Researcher: The target is a bacterial stress protein with this sequence: MVEHLVILKFKPGTTSEQLETFLESAWGLRDKIEGIVDLSAGANYTERSQGFTHGVCVRFTDKAALDHYLPHPAHVEVVENCIKPIVDDIIVIDYEF

The starting design is a 63-residue minibinder: GFTVEIITIHVTRRSSDELMAFLFRRFERKMGEAPARVAIRVLLRLRDEGHLSDVTVTIIRRQ

Predicted starting complex, target first:
């Protein structure tokens, strides 16, 4: 199993509509890319985030599935259209277990 | 553009508390306290569960 944890800090002025589009597009990847065991995406409801208000968690069957996911056109489309225009910082934590 | 920095950590059940404290401070300087706490929690859990694992932390930041 591989865990792919993504935490995101968005630009000041990012709209609710942009965030909803990001979350819906991230959730949609479950149905578009093989090798995903589970996926969740959501807003951080606490005030301890220090501006990292959103997270995506993706569990893969193995490292090869993660390697297939990263360049996959559906994932690239979400990154280019839904994330890059509004994001300031992304922290990704990948580990095998 | 975006800058990308990649840090790979090999953790074992023998990884000391001193090493974990050093890594926390390094993560905190690079990404801030909140994401550093997430990263260190992952390392501590893998150590305590006895997983021999490489953890990759990728830092992506708008210029």
């Amino acid at each position: 199993m591989v865990e792919h944890l993504v935490i995101l800090k968005f630009k000041p002025g990012t709209t609710s509509e942009q965030l909803e589009t990001f979350l819906e597009s991230a959730w949609g990847l479950r149905d578009k890319i093989e090798g995903i065991v589970d996926l969740s995406a959501g807003a951080n409801y606490t005030e301890r985030s220090q501006g990292f208000t959103h997270g995506v968690c993706v569990r893969f069957t193995d490292k090869a599935a993660l390697d297939h996911y990263l360049p996959h056109p559906a994932h690239v489309e979400v990154v280019e259209n839904c994330i890059k225009p509004i994001v300031d910082d992304i922290i990704v934590i990948d580990y095998e277990f | 553009g975006f800058t990308v920095e990649i840090i790979t950590i090999h953790v074992t059940r023998r990884s000391s508390d001193e090493l974990m404290a050093f890594l926390f401070r390094r993560f905190e300087r690079k990404m801030g306290e909140a994401p550093a706490r997430v990263a260190i929690r992952v390392l501590l859990r893998l150590r305590d569960e006895g997983h021999l694992s490489d953890v990759t932390v990728t830092i992506i930041r708008r210029q």

Where does it sit?

Modeller: All the structures and outcomes here are computed, and none is measured at the bench. The binder's second strand pairs with the target strand running from D88 to F97, with binder T56, T58, I60 and R62 making backbone hydrogen bonds. The binder's second helix covers the target's hydrophobic I91, I93 and Y95, and its start meets the target loop at S49 and Q50.

Researcher: What happens with E33→A in that helix and T56→G in the second strand?

Modeller: This mutant comes out far behind the start in the prediction. Binder positions 33 and 34 lose their backbone hydrogen bonds to target Q50. G56 still pairs with target D94, though glycine's flexibility may weaken the strand. Either swap could be responsible.

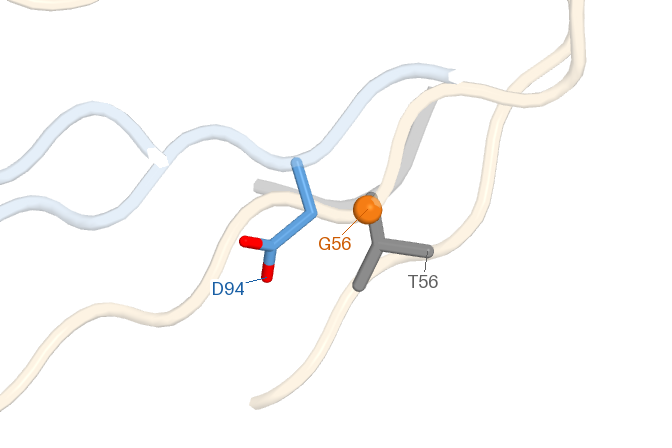
T56→G beside target D94, with the old side chain gray, the new one orange and target residues blue. Each close-up shows one of several predicted models, with close polar atoms joined by dashes; some don't hold up in repeat predictions, and the text doesn't count them.

Researcher: And A39→G alone, in the second helix?

Modeller: It is expected to reduce affinity sharply. Alanine and glycine both only graze target I93, so the contacts don't explain the drop. Glycine may destabilize the helix, which alanine suits well.

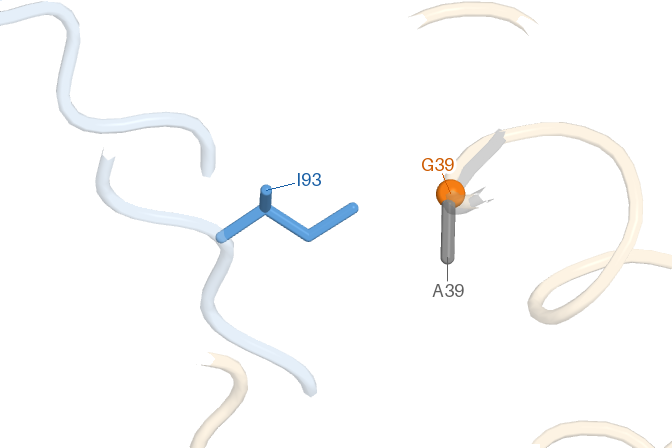
A39→G beside target I93.

Researcher: How about V42→E in that helix, with R62→Q near the end of the second strand?

Modeller: The prediction puts it far behind, with no reliable placement on the target. V42 lay against target I93 and Y95, where a charge is probably costly to bury. R62 made a salt bridge to target D88 and hydrogen bonds to the backbone of target K84 and V87. Neutral glutamine cannot replace that bridge, so both swaps are suspect.

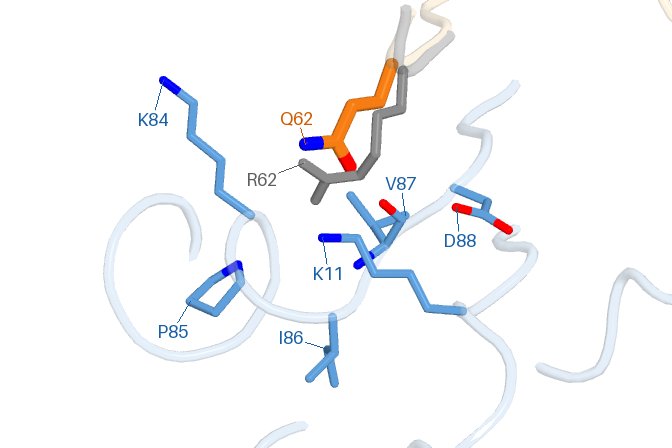
R62→Q with target K11 and K84 through D88.

Researcher: What does A39→V do in the second helix?

Modeller: It is expected to enhance affinity, and this mutant becomes the running best. Valine rests against target I93, which alanine hardly reached. Binder P35 loses target I7 and I91, and binder V38 loses target I93, but the added hydrophobic bulk at 39 seems to outweigh that.

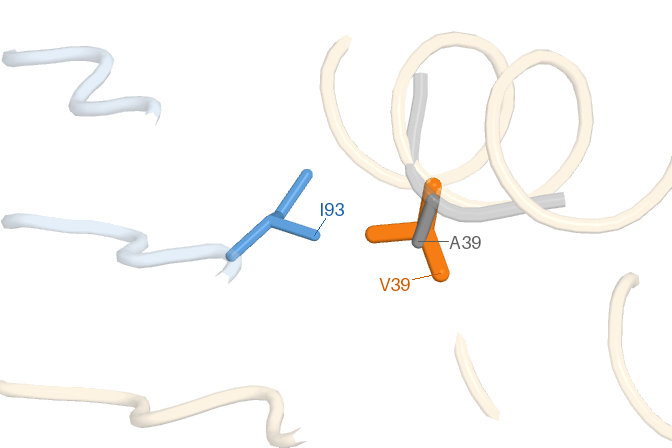
A39→V beside target I93.

Researcher: With V39 carried forward, what about V55→D and I59→L in the second strand?

Modeller: Predicted affinity falls steeply, and the binder's placement becomes uncertain. V55 sat against target Y95, and I59 against target I91. Aspartate brings charge to a hydrophobic contact and suits strands poorly. That makes it the likelier cause, although the milder leucine swap isn't tested separately.

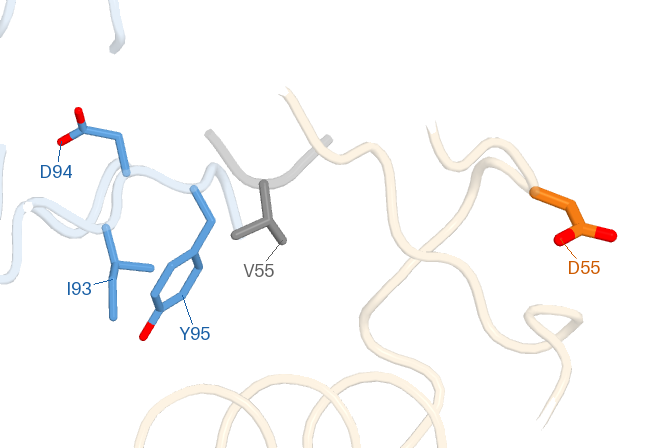
V55→D, laid onto the earlier design's pose, with target I93, D94 and Y95.

Researcher: Further along that strand, how do R61→G and R62→H fare?

Modeller: They come out behind in the prediction. Glycine gives up the salt bridge from R61 to target D89. Histidine still touches target D88 and pairs with its backbone, but loses the salt bridge there and the hydrogen bonds to target K84 and V87. Removing positive charge beside these aspartates plausibly hurts.

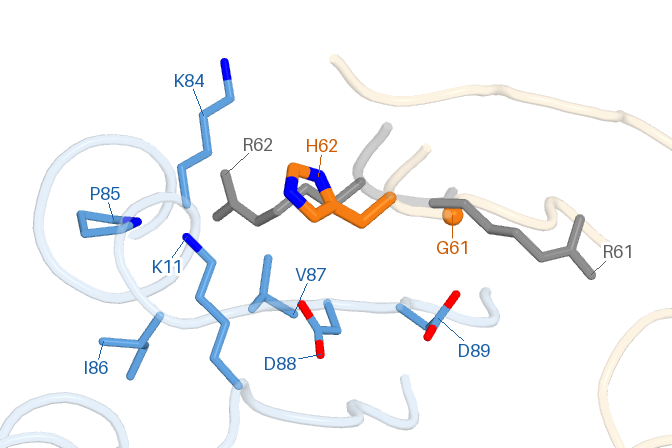
R61→G and R62→H with target K11 and K84 through D89.

Researcher: What about R45→H in the second helix, with R62→M?

Modeller: The pair is expected to reduce affinity. H45 loses arginine's hydrogen bond to target Y95. M62 keeps the backbone pairing and lies against target V87 and D88, but its side chain cannot supply arginine's polar bonds. Binder F2 also leaves target K84 and V87. Any of these losses may contribute.

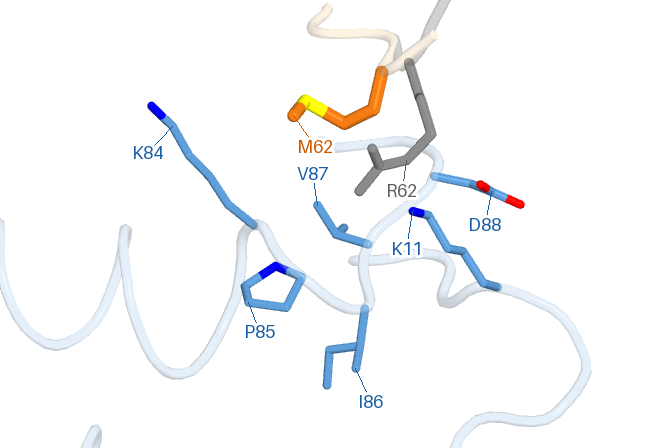
R62→M with target K11 and K84 through D88.

Researcher: And P35→I with V42→A, both in the second helix?

Modeller: That mutant lands far behind in the prediction. I35 keeps proline's contact with target F52 and adds target I7, while binder A34 loses target S49. A42 no longer reaches target I93 or Y95. Alanine may leave a hydrophobic gap, and replacing proline may disturb the start of the helix.

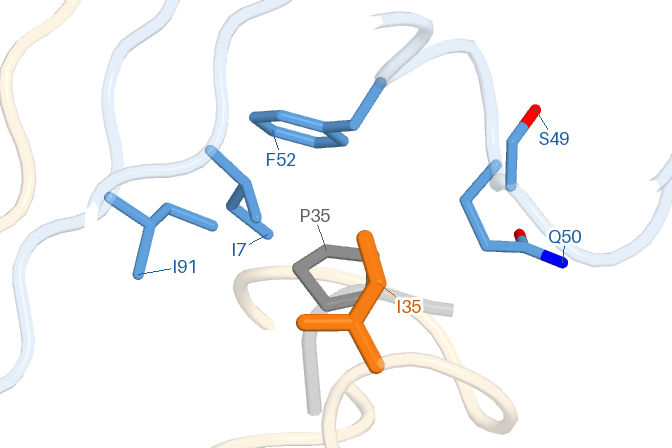
P35→I with target I7, S49, Q50, F52 and I91.

Researcher: What comes of E28→R in the first helix?

Modeller: Predicted affinity is about unchanged, so the running best stays. Neither side chain has a lasting contact with the target, which probably explains why reversing the charge matters so little.

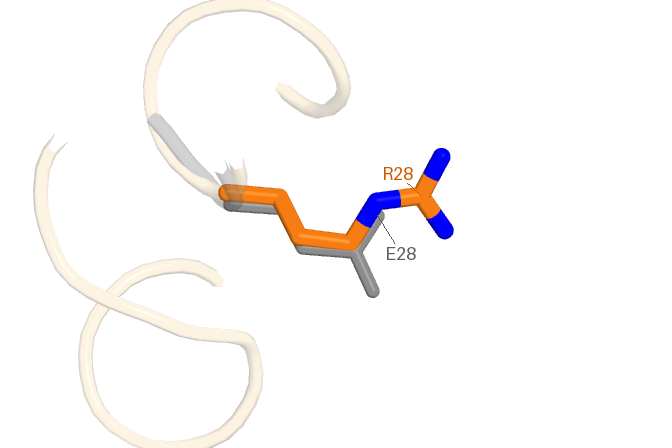
E28→R, with no target residue close enough to draw.

Researcher: How about F24→Y in the first helix and L52→D in the loop before the second strand?

Modeller: This mutant comes out ahead in the prediction and becomes the running best. Neither position holds a contact with the target before or after, so the interface offers no explanation. More polar side chains might suit the binder's own surface or loop, but neither swap can be credited alone.

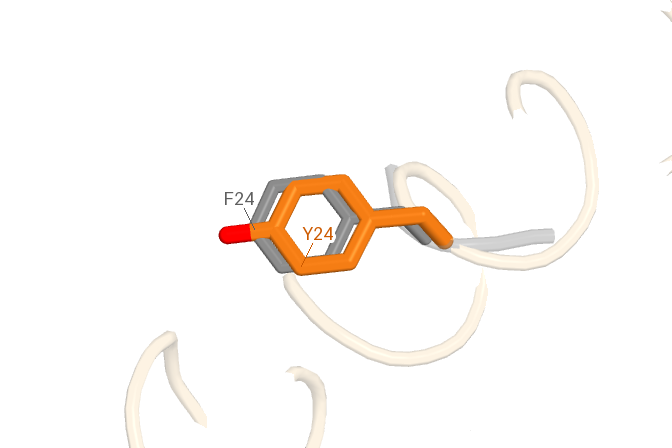
F24→Y, with no target residue close enough to draw.

Researcher: Keeping Y24, V39 and D52, what does I60→M do in the second strand?

Modeller: It comes out level in the prediction and isn't kept. Like isoleucine, methionine lies against target I90 and pairs with its backbone. Either hydrophobic shape appears adequate.

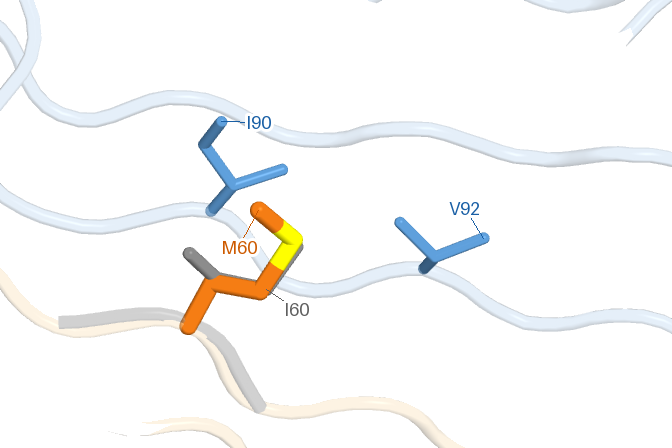
I60→M with target I90 and V92.

Researcher: And H10→R in the first strand, with T58→V in the second?

Modeller: No real change in affinity is expected, and neither is carried forward. Position 10 has no stable target contact either way. V58 keeps the backbone bond to target V92 and adds hydrophobic contact with it, yet the pair shows no net benefit.

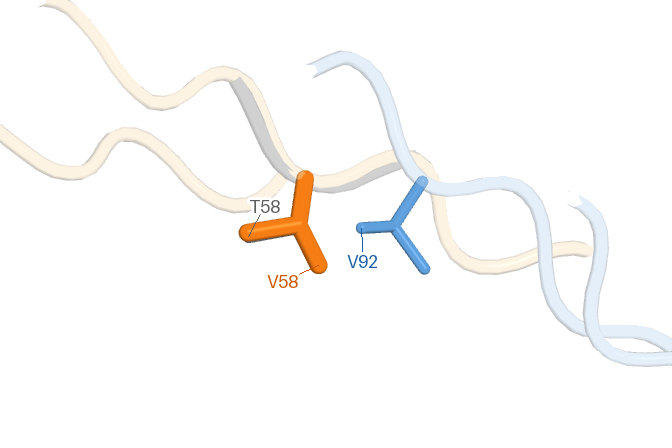
T58→V beside target V92.

Researcher: What about E33→D in the second helix and T56→V in the second strand?

Modeller: The prediction is roughly a tie, leaving the running best in place. D33 keeps the hydrogen bond to target Q50, and V56 the one to target D94. Both bonds use the binder's backbone, which may be why these side chains can be exchanged.

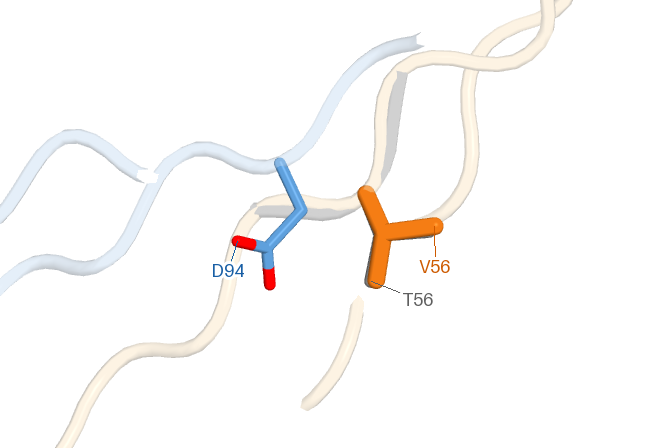
T56→V beside target D94.

Researcher: Back in the second helix, how does V39→L fare?

Modeller: Predicted affinity holds about steady, so valine stays. Leucine also rests on target I93. Binder P35 regains target I91, but binder A34 loses target Q50 and binder V42 loses target I93. The larger side chain seems to redistribute contacts without improving the fit.

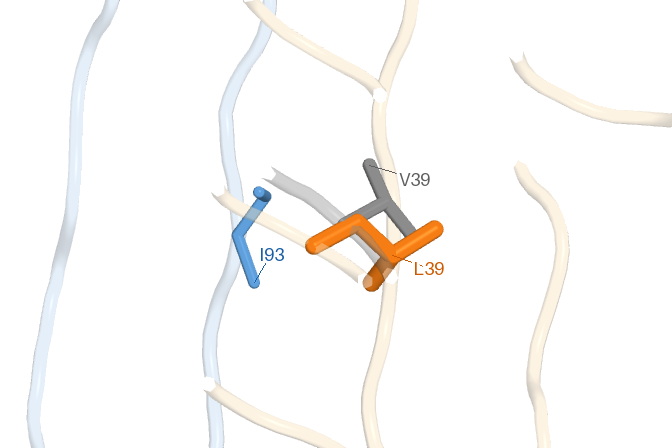
V39→L beside target I93.

Researcher: And V42→T, a turn further along?

Modeller: It draws level in the prediction and isn't adopted. Threonine keeps the contact with target Y95 but loses target I93. Its branched shape resembles valine's, which may make it tolerable where the mutants carrying small alanine or charged glutamate fared badly, though each of those had another swap.

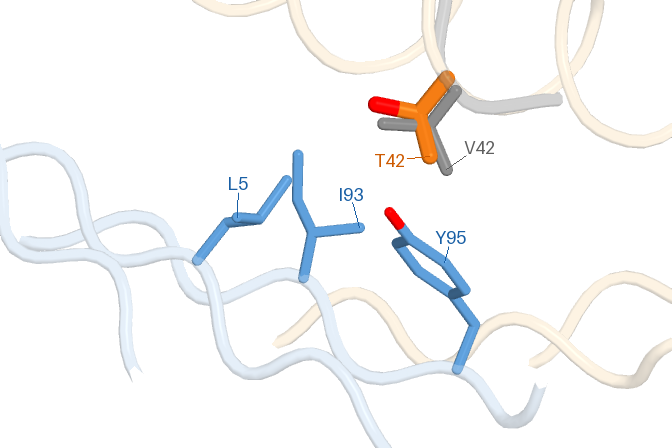
V42→T with target L5, I93 and Y95.

Researcher: What happens with V39→M in that helix and V55→W in the second strand?

Modeller: Together they are expected to reduce affinity greatly. M39 still touches target I93, and W55 now reaches that residue as well as target Y95. Despite some gains elsewhere, binder A34, V42 and H51 lose target S49, I93 and F97, respectively. Two larger side chains may crowd the patch and displace their neighbours.

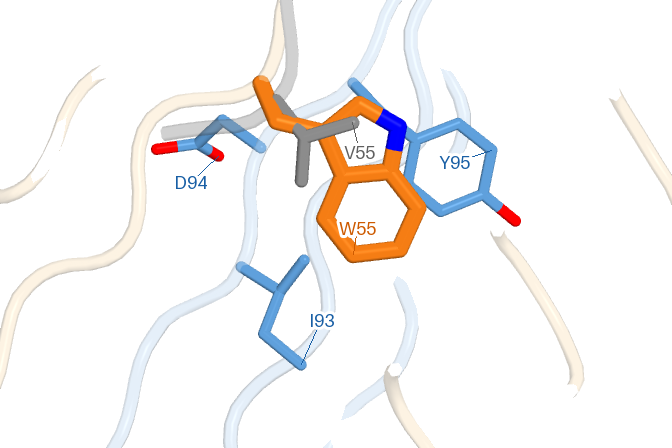
V55→W with target I93, D94 and Y95.

Researcher: How about E33→D again, with R61→P in the second strand?

Modeller: It falls far behind in the prediction. D33 keeps its bond to target Q50. In the running best, R61 now only brushes target D88 and D89, as does proline. However, binder F2 loses target K84 and V87, and binder R62 loses target K11 while gaining a backbone bond to target D89. Since D33 was tolerated alongside V56, the likelier cause is proline's constrained backbone distorting the strand.

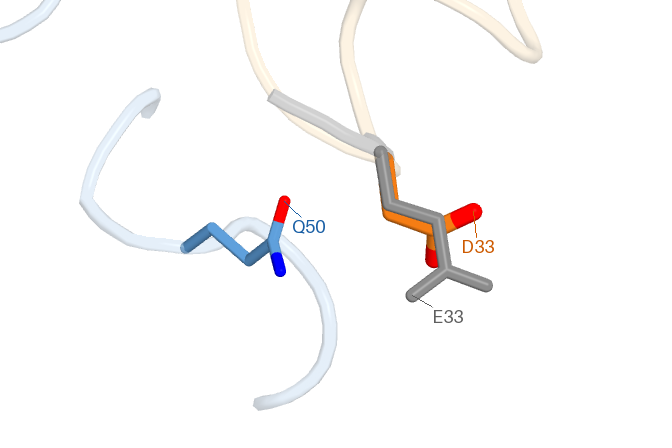
E33→D beside target Q50.

Researcher: And D54→M with V57→M, both in the second strand?

Modeller: The prediction places this mutant behind. Position 54 only skims target D94 through E96 either way, and position 57 shifts its faint contact from target I91 and V92 to V92 and I93. Binder V42 loses target I93, but that also happens in mutants that tie, so the contacts leave the drop largely unexplained.

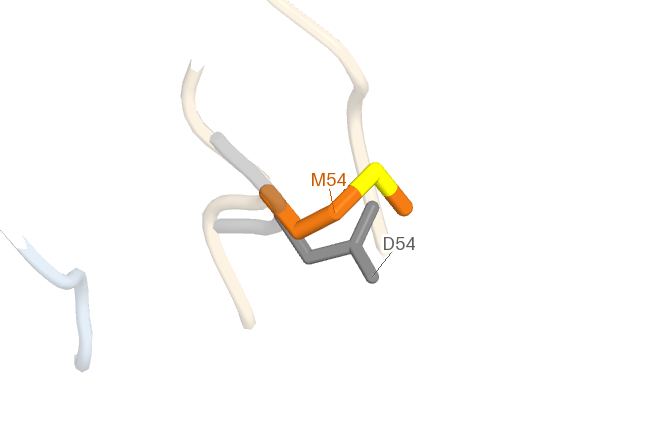
D54→M, with no target residue close enough to draw.

Researcher: Which design is best overall?

Modeller: The one carrying F24→Y, A39→V and L52→D. It comes out ahead of the start, with a confidently predicted interface: GFTVEIITIHVTRRSSDELMAFLYRRFERKMGEAPARVVIRVLLRLRDEGHDSDVTVTIIRRQ

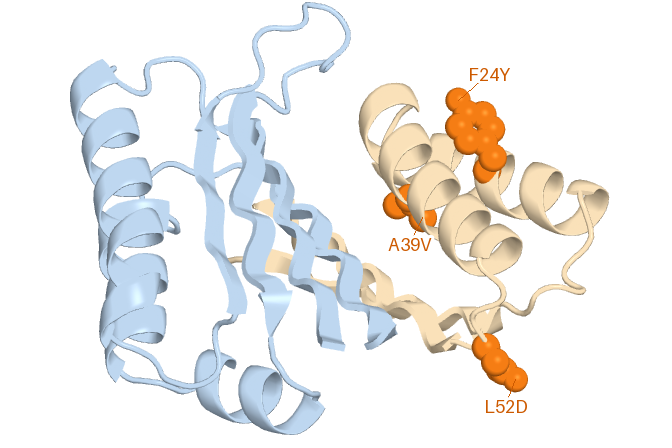
The whole final complex, with the target pale blue, the binder pale orange and side chains that differ from the start as orange spheres.

Researcher: So what does this target want from a binder?

Modeller: The predictions favor a strand that pairs binder positions 56, 58, 60 and 62 with the backbone of target D94, V92, I90 and D88. Valine appears acceptable at 56 and 58, and methionine at 60. Arginine looks preferable at 62, where it reaches both target D88 and the neighbouring loop, although it is only ever replaced alongside another swap.

They also favor moderately sized hydrophobic side chains over target I93 and Y95: valine or leucine at binder 39, valine at 55, and valine at 42, where threonine is tolerated too. Around that core, binder M31 and I59 cover target I91, while binder residues 33 to 35 hold target S49, Q50 and F52. Binder Y24 and D52 help as a pair without lasting target contact.

The clearest thing to avoid is glycine at binder 39. The paired swaps also argue, less directly, against glycine or proline in the pairing strand, and against charge, gaps or excess bulk over the target's hydrophobic patch.